# Mutating a nanobody against a PemK/MazF family toxin

The target is a type II toxin-antitoxin system PemK/MazF family toxin from Mobiluncus mulieris, possibly a single domain of it.

Target sequence: MTPTKGREQNGRRPVLVISAAQYHDIIDALAIVVPISTTDRGWPNHIRLTDLARSSWAMTEQPRTIAQQRLKARIGTATPEELAQVLSWVIDFISL

Starting nanobody, numbered sequentially along the chain: QVQLQESGGGLVQAGGSLRLSCAASGRTLSDYNMGWFRQAPGKEREFVAAILRIGGTTNYADSVKGRFTISRDNAKNTVYLQMNSLKPEDTAVYYCAAARRFPGYDSFDYWGQGTQVTVSS

This is the structural model for those sequences.
Amino acid sequence: MTPTKGREQNGRRPVLVISAAQYHDIIDALAIVVPISTTDRGWPNHIRLTDLARSSWAMTEQPRTIAQQRLKARIGTATPEELAQVLSWVIDFISL
Amino acid sequence: QVQLQESGGGLVQAGGSLRLSCAASGRTLSDYNMGWFRQAPGKEREFVAAILRIGGTTNYADSVKGRFTISRDNAKNTVYLQMNSLKPEDTAVYYCAAARRFPGYDSFDYWGQGTQVTVSS
Repeated sequence: MTPTKGREQNGRRPVLVISAAQYHDIIDALAIVVPISTTDRGWPNHIRLTDLARSSWAMTEQPRTIAQQRLKARIGTATPEELAQVLSWVIDFISL
Repeated sequence: QVQLQESGGGLVQAGGSLRLSCAASGRTLSDYNMGWFRQAPGKEREFVAAILRIGGTTNYADSVKGRFTISRDNAKNTVYLQMNSLKPEDTAVYYCAAARRFPGYDSFDYWGQGTQVTVSS
């Protein structure tokens, strides 16, 4: 699955979809996402993303589940390297 | 409690290289996410590089990406920062830092005393 960057319903809330295509094949109403910010706060776990109109960072401390219908537009695609970084940091937050 | 000591700083000409070391004692570094931060005169301390305890995933500030490499050697209980293509803007005190499980900026609880890097033009 190609990870997708999109906007939530209000058009001002970009997110990175981190859930896999296999997850969506089974749970077709939901997606797991992390929010994207255009503000560089300099946090070690904020991951720079490319293929977007503005400089952007994935905020890996804030994973959440949303209804897929709230994703309105695809605005870019994460590289495999970007997704792997994001996932590693998300996993670190929820691991012992 | 982990104690951290940086070494390897000094004076270098622009375009040159330095390798910083951060030796840990008291605890093993394998339990910690590790990072390097720096503070130039008159500026706030800023993130430079981090390496996760699990999997070894790294992250870098945009200003150093492609020039600096963080690494760790758990057998030597040491973290390194290889700094290449140094610029005068890299002049700062460099700090090694450790966080157990919370790698956000505020989660680094253990800090070394710093090592000065000065890059001359």

All structures and binding changes described here come from computation, and none was observed in an experiment.

## CDR2, CDR3 and the target's C-terminal region

The first design, R53Y in CDR2, was predicted to impair binding. Neither it nor the starting nanobody had a reliable pose, so contacts could not explain the result. The starting sequence remained the reference, the design to beat.

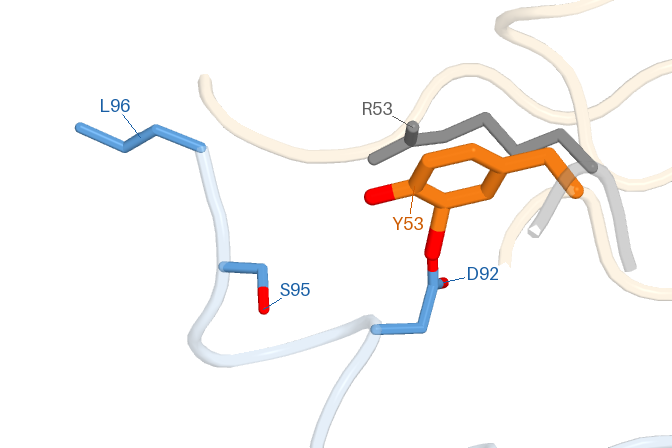
R53Y near target D92, S95 and L96, with the old side chain gray, the new one orange and target residues blue. These views use one predicted model apiece and draw its polar contacts as dashes; some don't hold up in repeat predictions, and the text doesn't count them.

P103A in CDR3 was predicted to improve binding and became the reference. A credible pose emerged, with the alanine against W89 in the target's C-terminal helix. Proline restricts the backbone, so its removal may have let the loop settle.

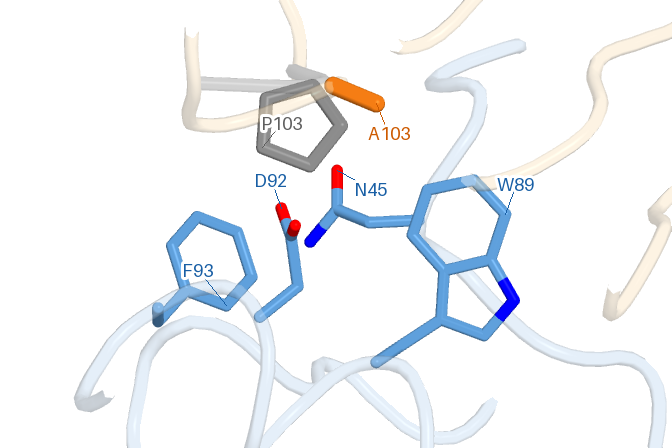
P103A with target N45, W89, D92 and F93.

N59W in CDR2 was predicted to impair binding severely. The asparagine had hydrogen-bonded to target Q85 and the backbone of P44 and H46, while packing against I47 and W89. With tryptophan, the pose became uncertain. A large ring probably could not replace a small amide in this snug, partly polar site.

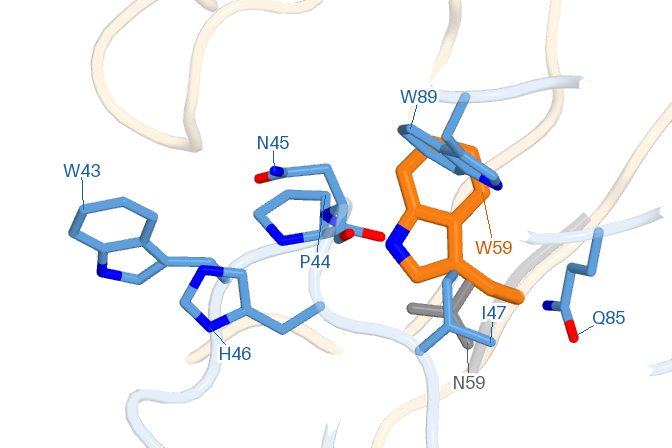
N59W laid onto the earlier pose, with target W43, P44, N45, H46, I47, Q85 and W89.

For L52I/N59T, the prediction was also strongly impaired binding. Binder L52 had rested on target S88, W89 and D92, and the variant had no dependable pose. Both replacements branch close to the backbone, which may have spoiled the leucine's fit, the asparagine's hydrogen bonds, or both.

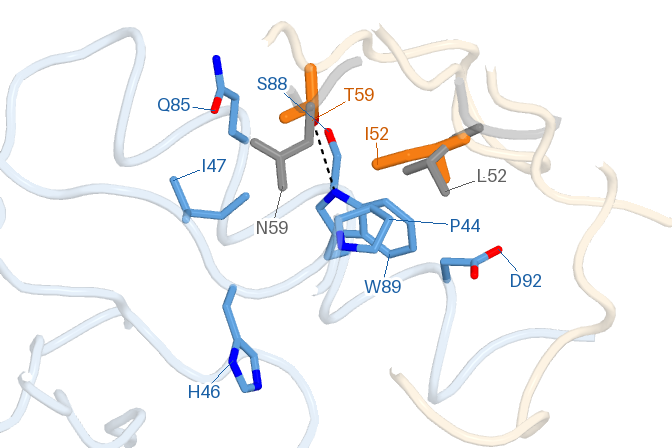
L52I/N59T with target P44, H46, I47, Q85, S88, W89 and D92.

I54R in CDR2 was predicted to improve binding and was carried forward. Isoleucine had made no lasting contact, whereas arginine hydrogen-bonded to target S95 and the backbone of L96. Its length and hydrogen-bond donors appeared to suit the end of the target chain.

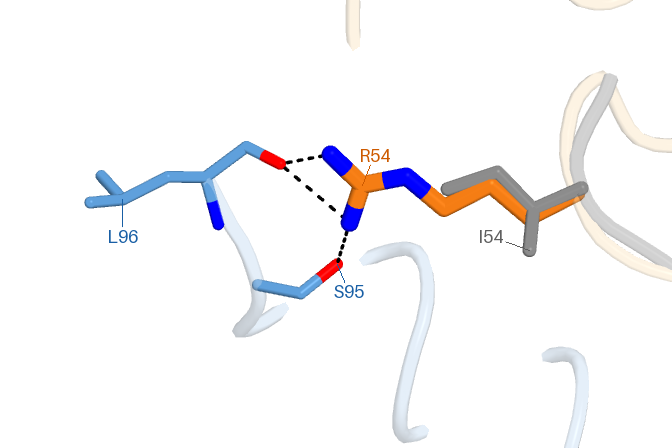
I54R with target S95 and L96.

## Around target W43, W89 and D92

N33Y/Y105F was predicted to impair binding greatly. In the reference, N33 of CDR1 hydrogen-bonded to target D92, and Y105 of CDR3 leaned on target W43. The variant could not be placed reliably. Crowding beside D92 was a plausible cause, but this design did not separate the mutations.

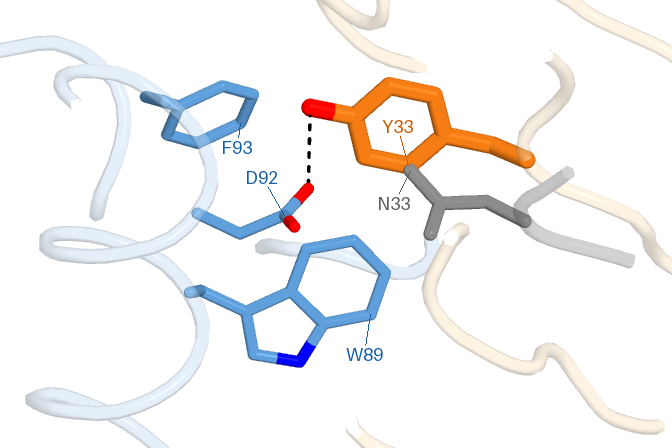
N33Y with target W89, D92 and F93.

L52T/A103W likewise was predicted to impair binding sharply. Both original residues had touched target W89, and no trustworthy pose remained. Threonine offers less nonpolar surface than leucine, while tryptophan needs far more room than alanine, so either could have disturbed the packing.

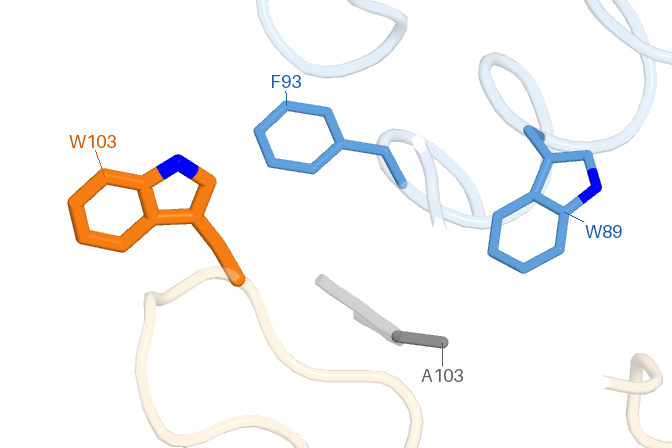
A103W laid onto the earlier pose, with target W89 and F93.

Binding was predicted to improve with N33D/F108A, which became the reference. Locally, the changes looked unfavorable: D33 traded a hydrogen bond to target D92 for a like-charge approach, and A108 in CDR3 gave up the phenylalanine's contact with target P44. Binder F102 also left target F93.

However, binder R53 gained hydrogen bonds to target S95 and the backbone of S95 and L96. That rearrangement may have outweighed the losses, although neither mutation could be credited alone.

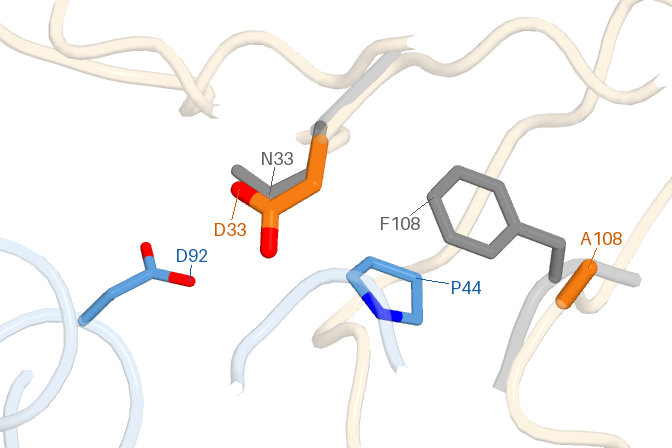
N33D/F108A with target P44 and D92.

D106E in CDR3 was predicted to leave binding essentially unchanged and was not kept. Neither acidic side chain made steady contact with the target, and a new contact between binder A103 and target W43 brought no evident benefit.

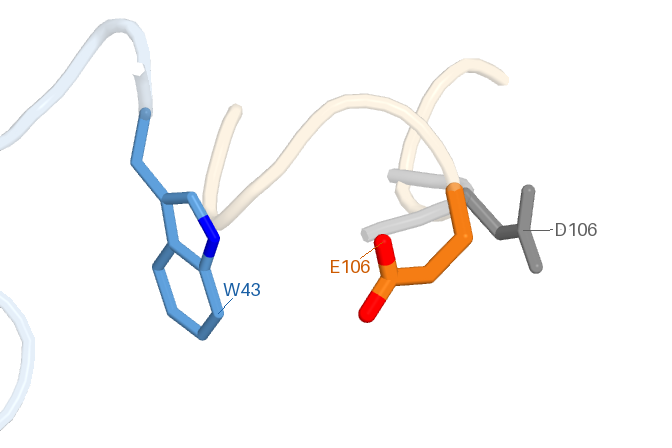
D106E with target W43.

Y105F alone also made little difference to predicted binding and was set aside. Tyrosine had packed against target W43, while phenylalanine only grazed G42 and W43. The hydroxyl thus seemed dispensable. This pointed toward N33Y as the problem in the earlier pair, although the reference had since changed.

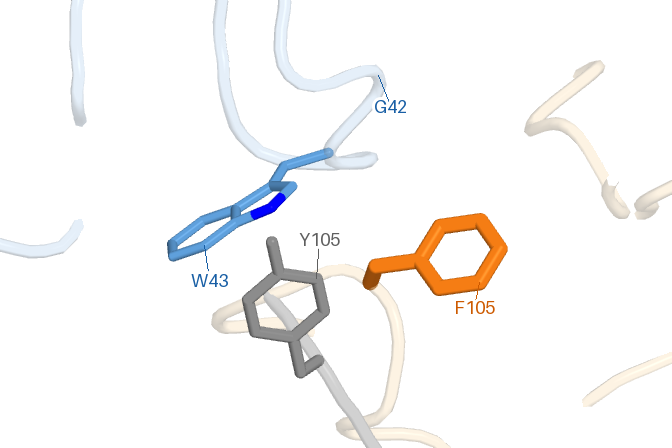
Y105F with target G42 and W43.

A50S in CDR2 was predicted to impair binding. Serine kept the alanine's contact with target W89, and both touched P44 and hydrogen-bonded to its backbone. Binder F47 gained contact with target G42, but binder N59 lost its packing on W89. The new hydrogen bond may not have repaid the cost of burying a hydroxyl and disturbing a neighbor.

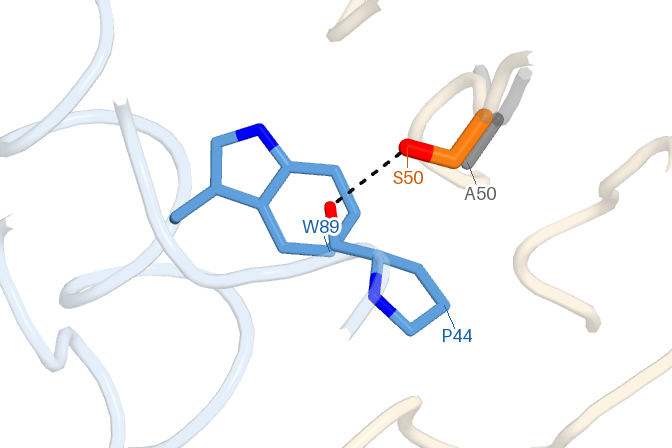
A50S with target P44 and W89.

## The target's D92 to L96 segment

R101I in CDR3 was predicted to impair binding. Arginine had packed on target D92 and F93 and hydrogen-bonded to the backbone of D92 and S95. Isoleucine, with no side-chain donor, kept only the F93 contact. Binder R53 also lost hydrogen bonds to target S95 and L96, suggesting that the arginines worked together. A new contact between binder F102 and target W89 did not compensate.

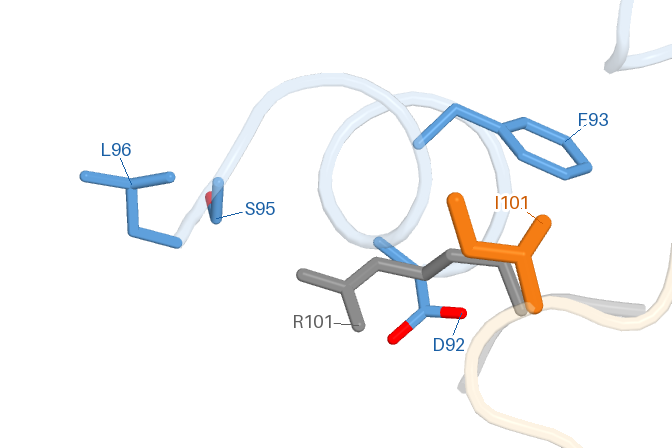
R101I with target D92, F93, S95 and L96.

With L52F/R53N, binding was predicted to be heavily impaired. The pose became unreliable. Phenylalanine may have crowded the leucine's place on the target helix. Short, neutral asparagine could not reproduce R53's salt bridge to target D92 and was unlikely to match its reach to S95 and L96.

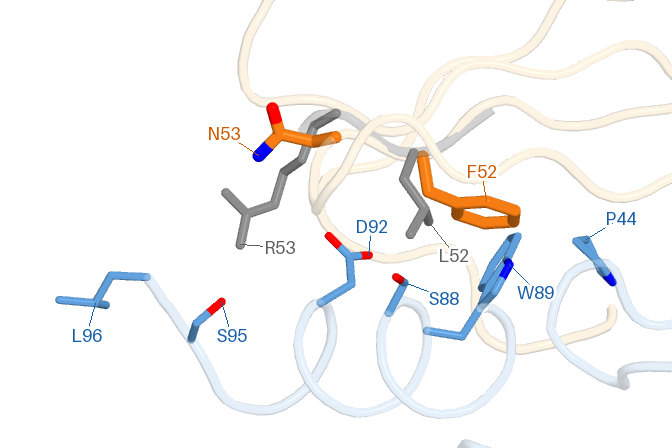
L52F/R53N laid onto the earlier pose, with target P44, S88, W89, D92, S95 and L96.

D33R/Y105L was predicted to impair binding markedly. R33 replaced the like-charge approach to target D92 with a salt bridge and a backbone hydrogen bond, but binder R53 lost its own salt bridge there and its bonds to S95. Meanwhile, L105 touched target G42 instead of W43, and binder F102 met W89. The arginines may have competed for D92, though the leucine could also have contributed. An attractive new charge pair has to be weighed against what it displaces.

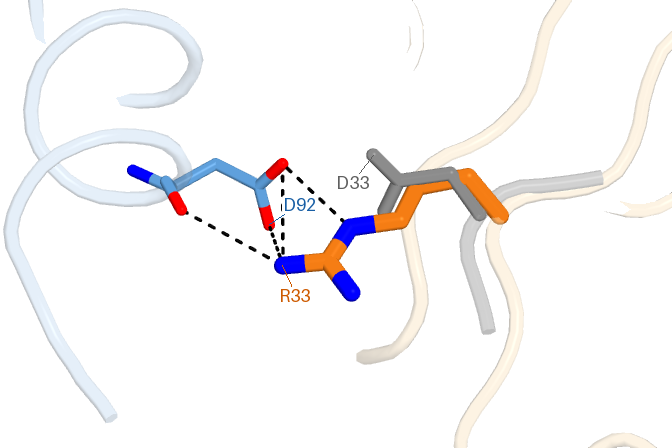
D33R with target D92.

The prediction for D33N/R101G was impaired binding. N33 recovered its hydrogen bond to target D92, but G101 only brushed that residue and lost the arginine's backbone hydrogen bonds. Binder R53 again shed bonds to target S95 and L96, while binder F102 reached W89 and Y105 bonded to the backbone of target R41. The resemblance to R101I suggested that losing R101 was the main cost.

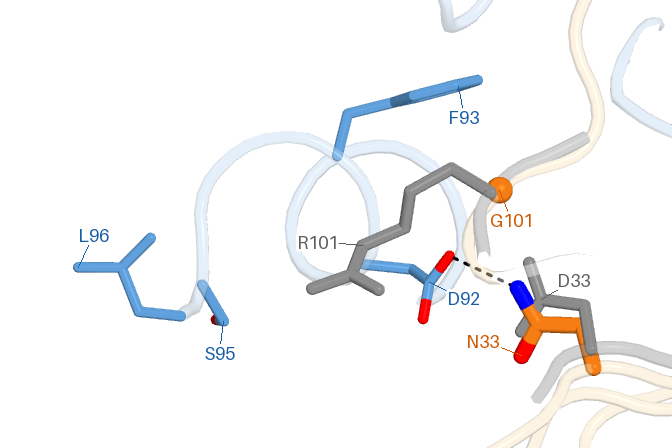
D33N/R101G with target D92, F93, S95 and L96.

## Beside target F93 and W89

A103R was predicted to have little effect on binding and was not adopted. Binder A103, which in this reference lay against target F93, gave way to an arginine that made the same contact. The added charge found no partner.

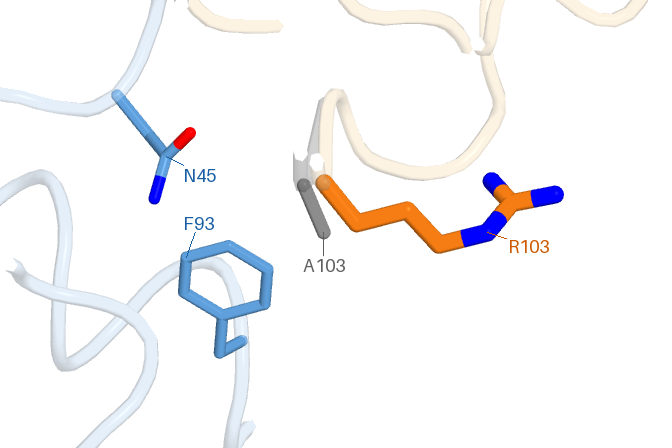
A103R with target N45 and F93.

Predicted binding also held level with A103T, so alanine stayed. Threonine preserved the packing on target F93, and binder R101 gained a salt bridge to target D92 without a clear benefit. Position 103 evidently tolerated quite different side chains.

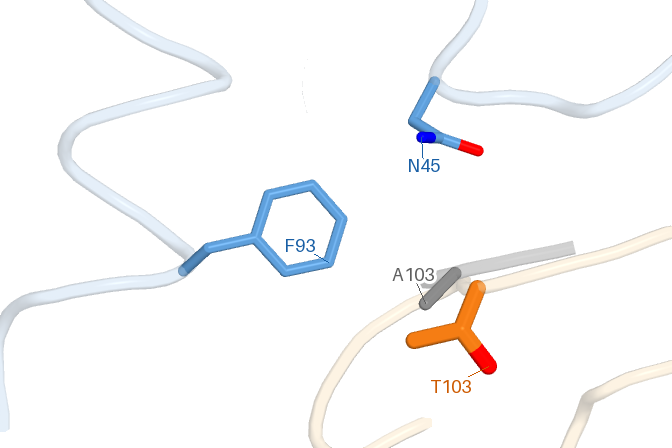
A103T with target N45 and F93.

N59F/A103L was predicted to impair binding drastically. F59 packed on target I47, Q85 and W89 but lost the asparagine's hydrogen bonds to the P44 and H46 backbone. L103 moved from target F93 to W43 and E61. Binder A50, R53 and T57 lost contacts with target W89, S95 and Q85, respectively, while binder R54 and F102 gained packing. Given N59W, the ring at position 59 was the likelier cause, though it was not tested alone.

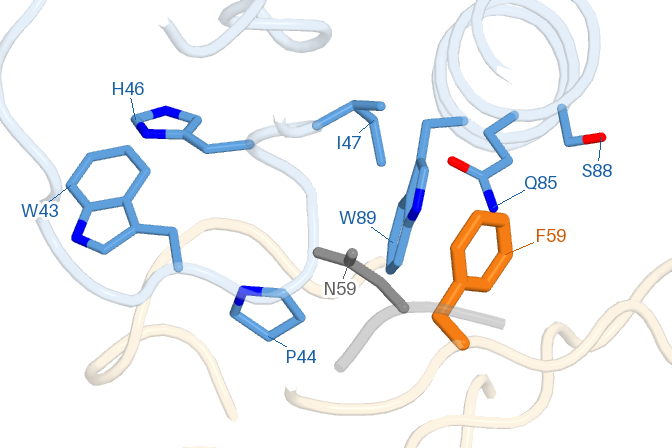
N59F with target W43, P44, H46, I47, Q85, S88 and W89.

## What this target wants from a binder

The best design carried N33D/I54R/P103A/F108A. It had a confidently modelled interface and was predicted to bind far better than the starting nanobody.

Final sequence: QVQLQESGGGLVQAGGSLRLSCAASGRTLSDYDMGWFRQAPGKEREFVAAILRRGGTTNYADSVKGRFTISRDNAKNTVYLQMNSLKPEDTAVYYCAAARRFAGYDSADYWGQGTQVTVSS

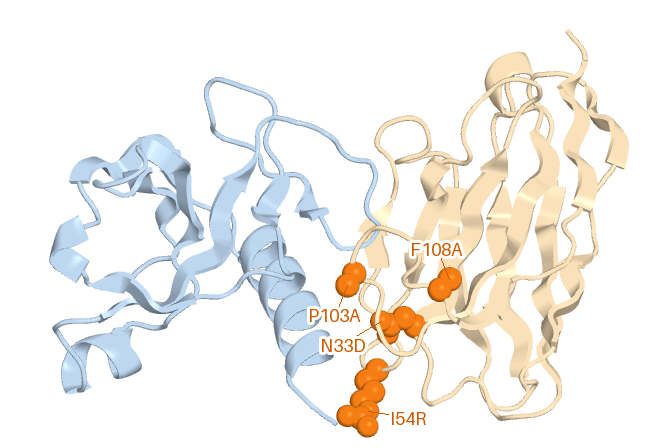
The final complex, with the target pale blue, the binder pale orange and side chains that differ from the start shown as orange spheres.

The predictions favor long, positively charged hydrogen-bond donors facing the target's D92 to L96 segment, supplied by binder R53, R54 and R101. Against target W89, they favor modest nonpolar side chains, A50 and L52. At binder position 59 they favor asparagine, whose amide meets the backbone of target P44 and H46. Every design that replaced L52 or N59 fared much worse, although L52 was never changed alone.

Binder F37, F47 and F102 around target P44, T57 and T58 near Q85, and D62 paired with R48 also supported the modelled interface, but were not varied. Positions 105 and 106 accepted conservative changes, and position 103 accepted alanine, threonine or arginine.

The predictions argue against proline at 103, serine at 50, aromatic rings at 59, and replacing R53 or R101. Bulky residues at 33 were also disfavored, though only in paired mutations. Above all, they favor keeping R53's bonds to the target's C-terminal end, which several new contacts elsewhere did not make up for.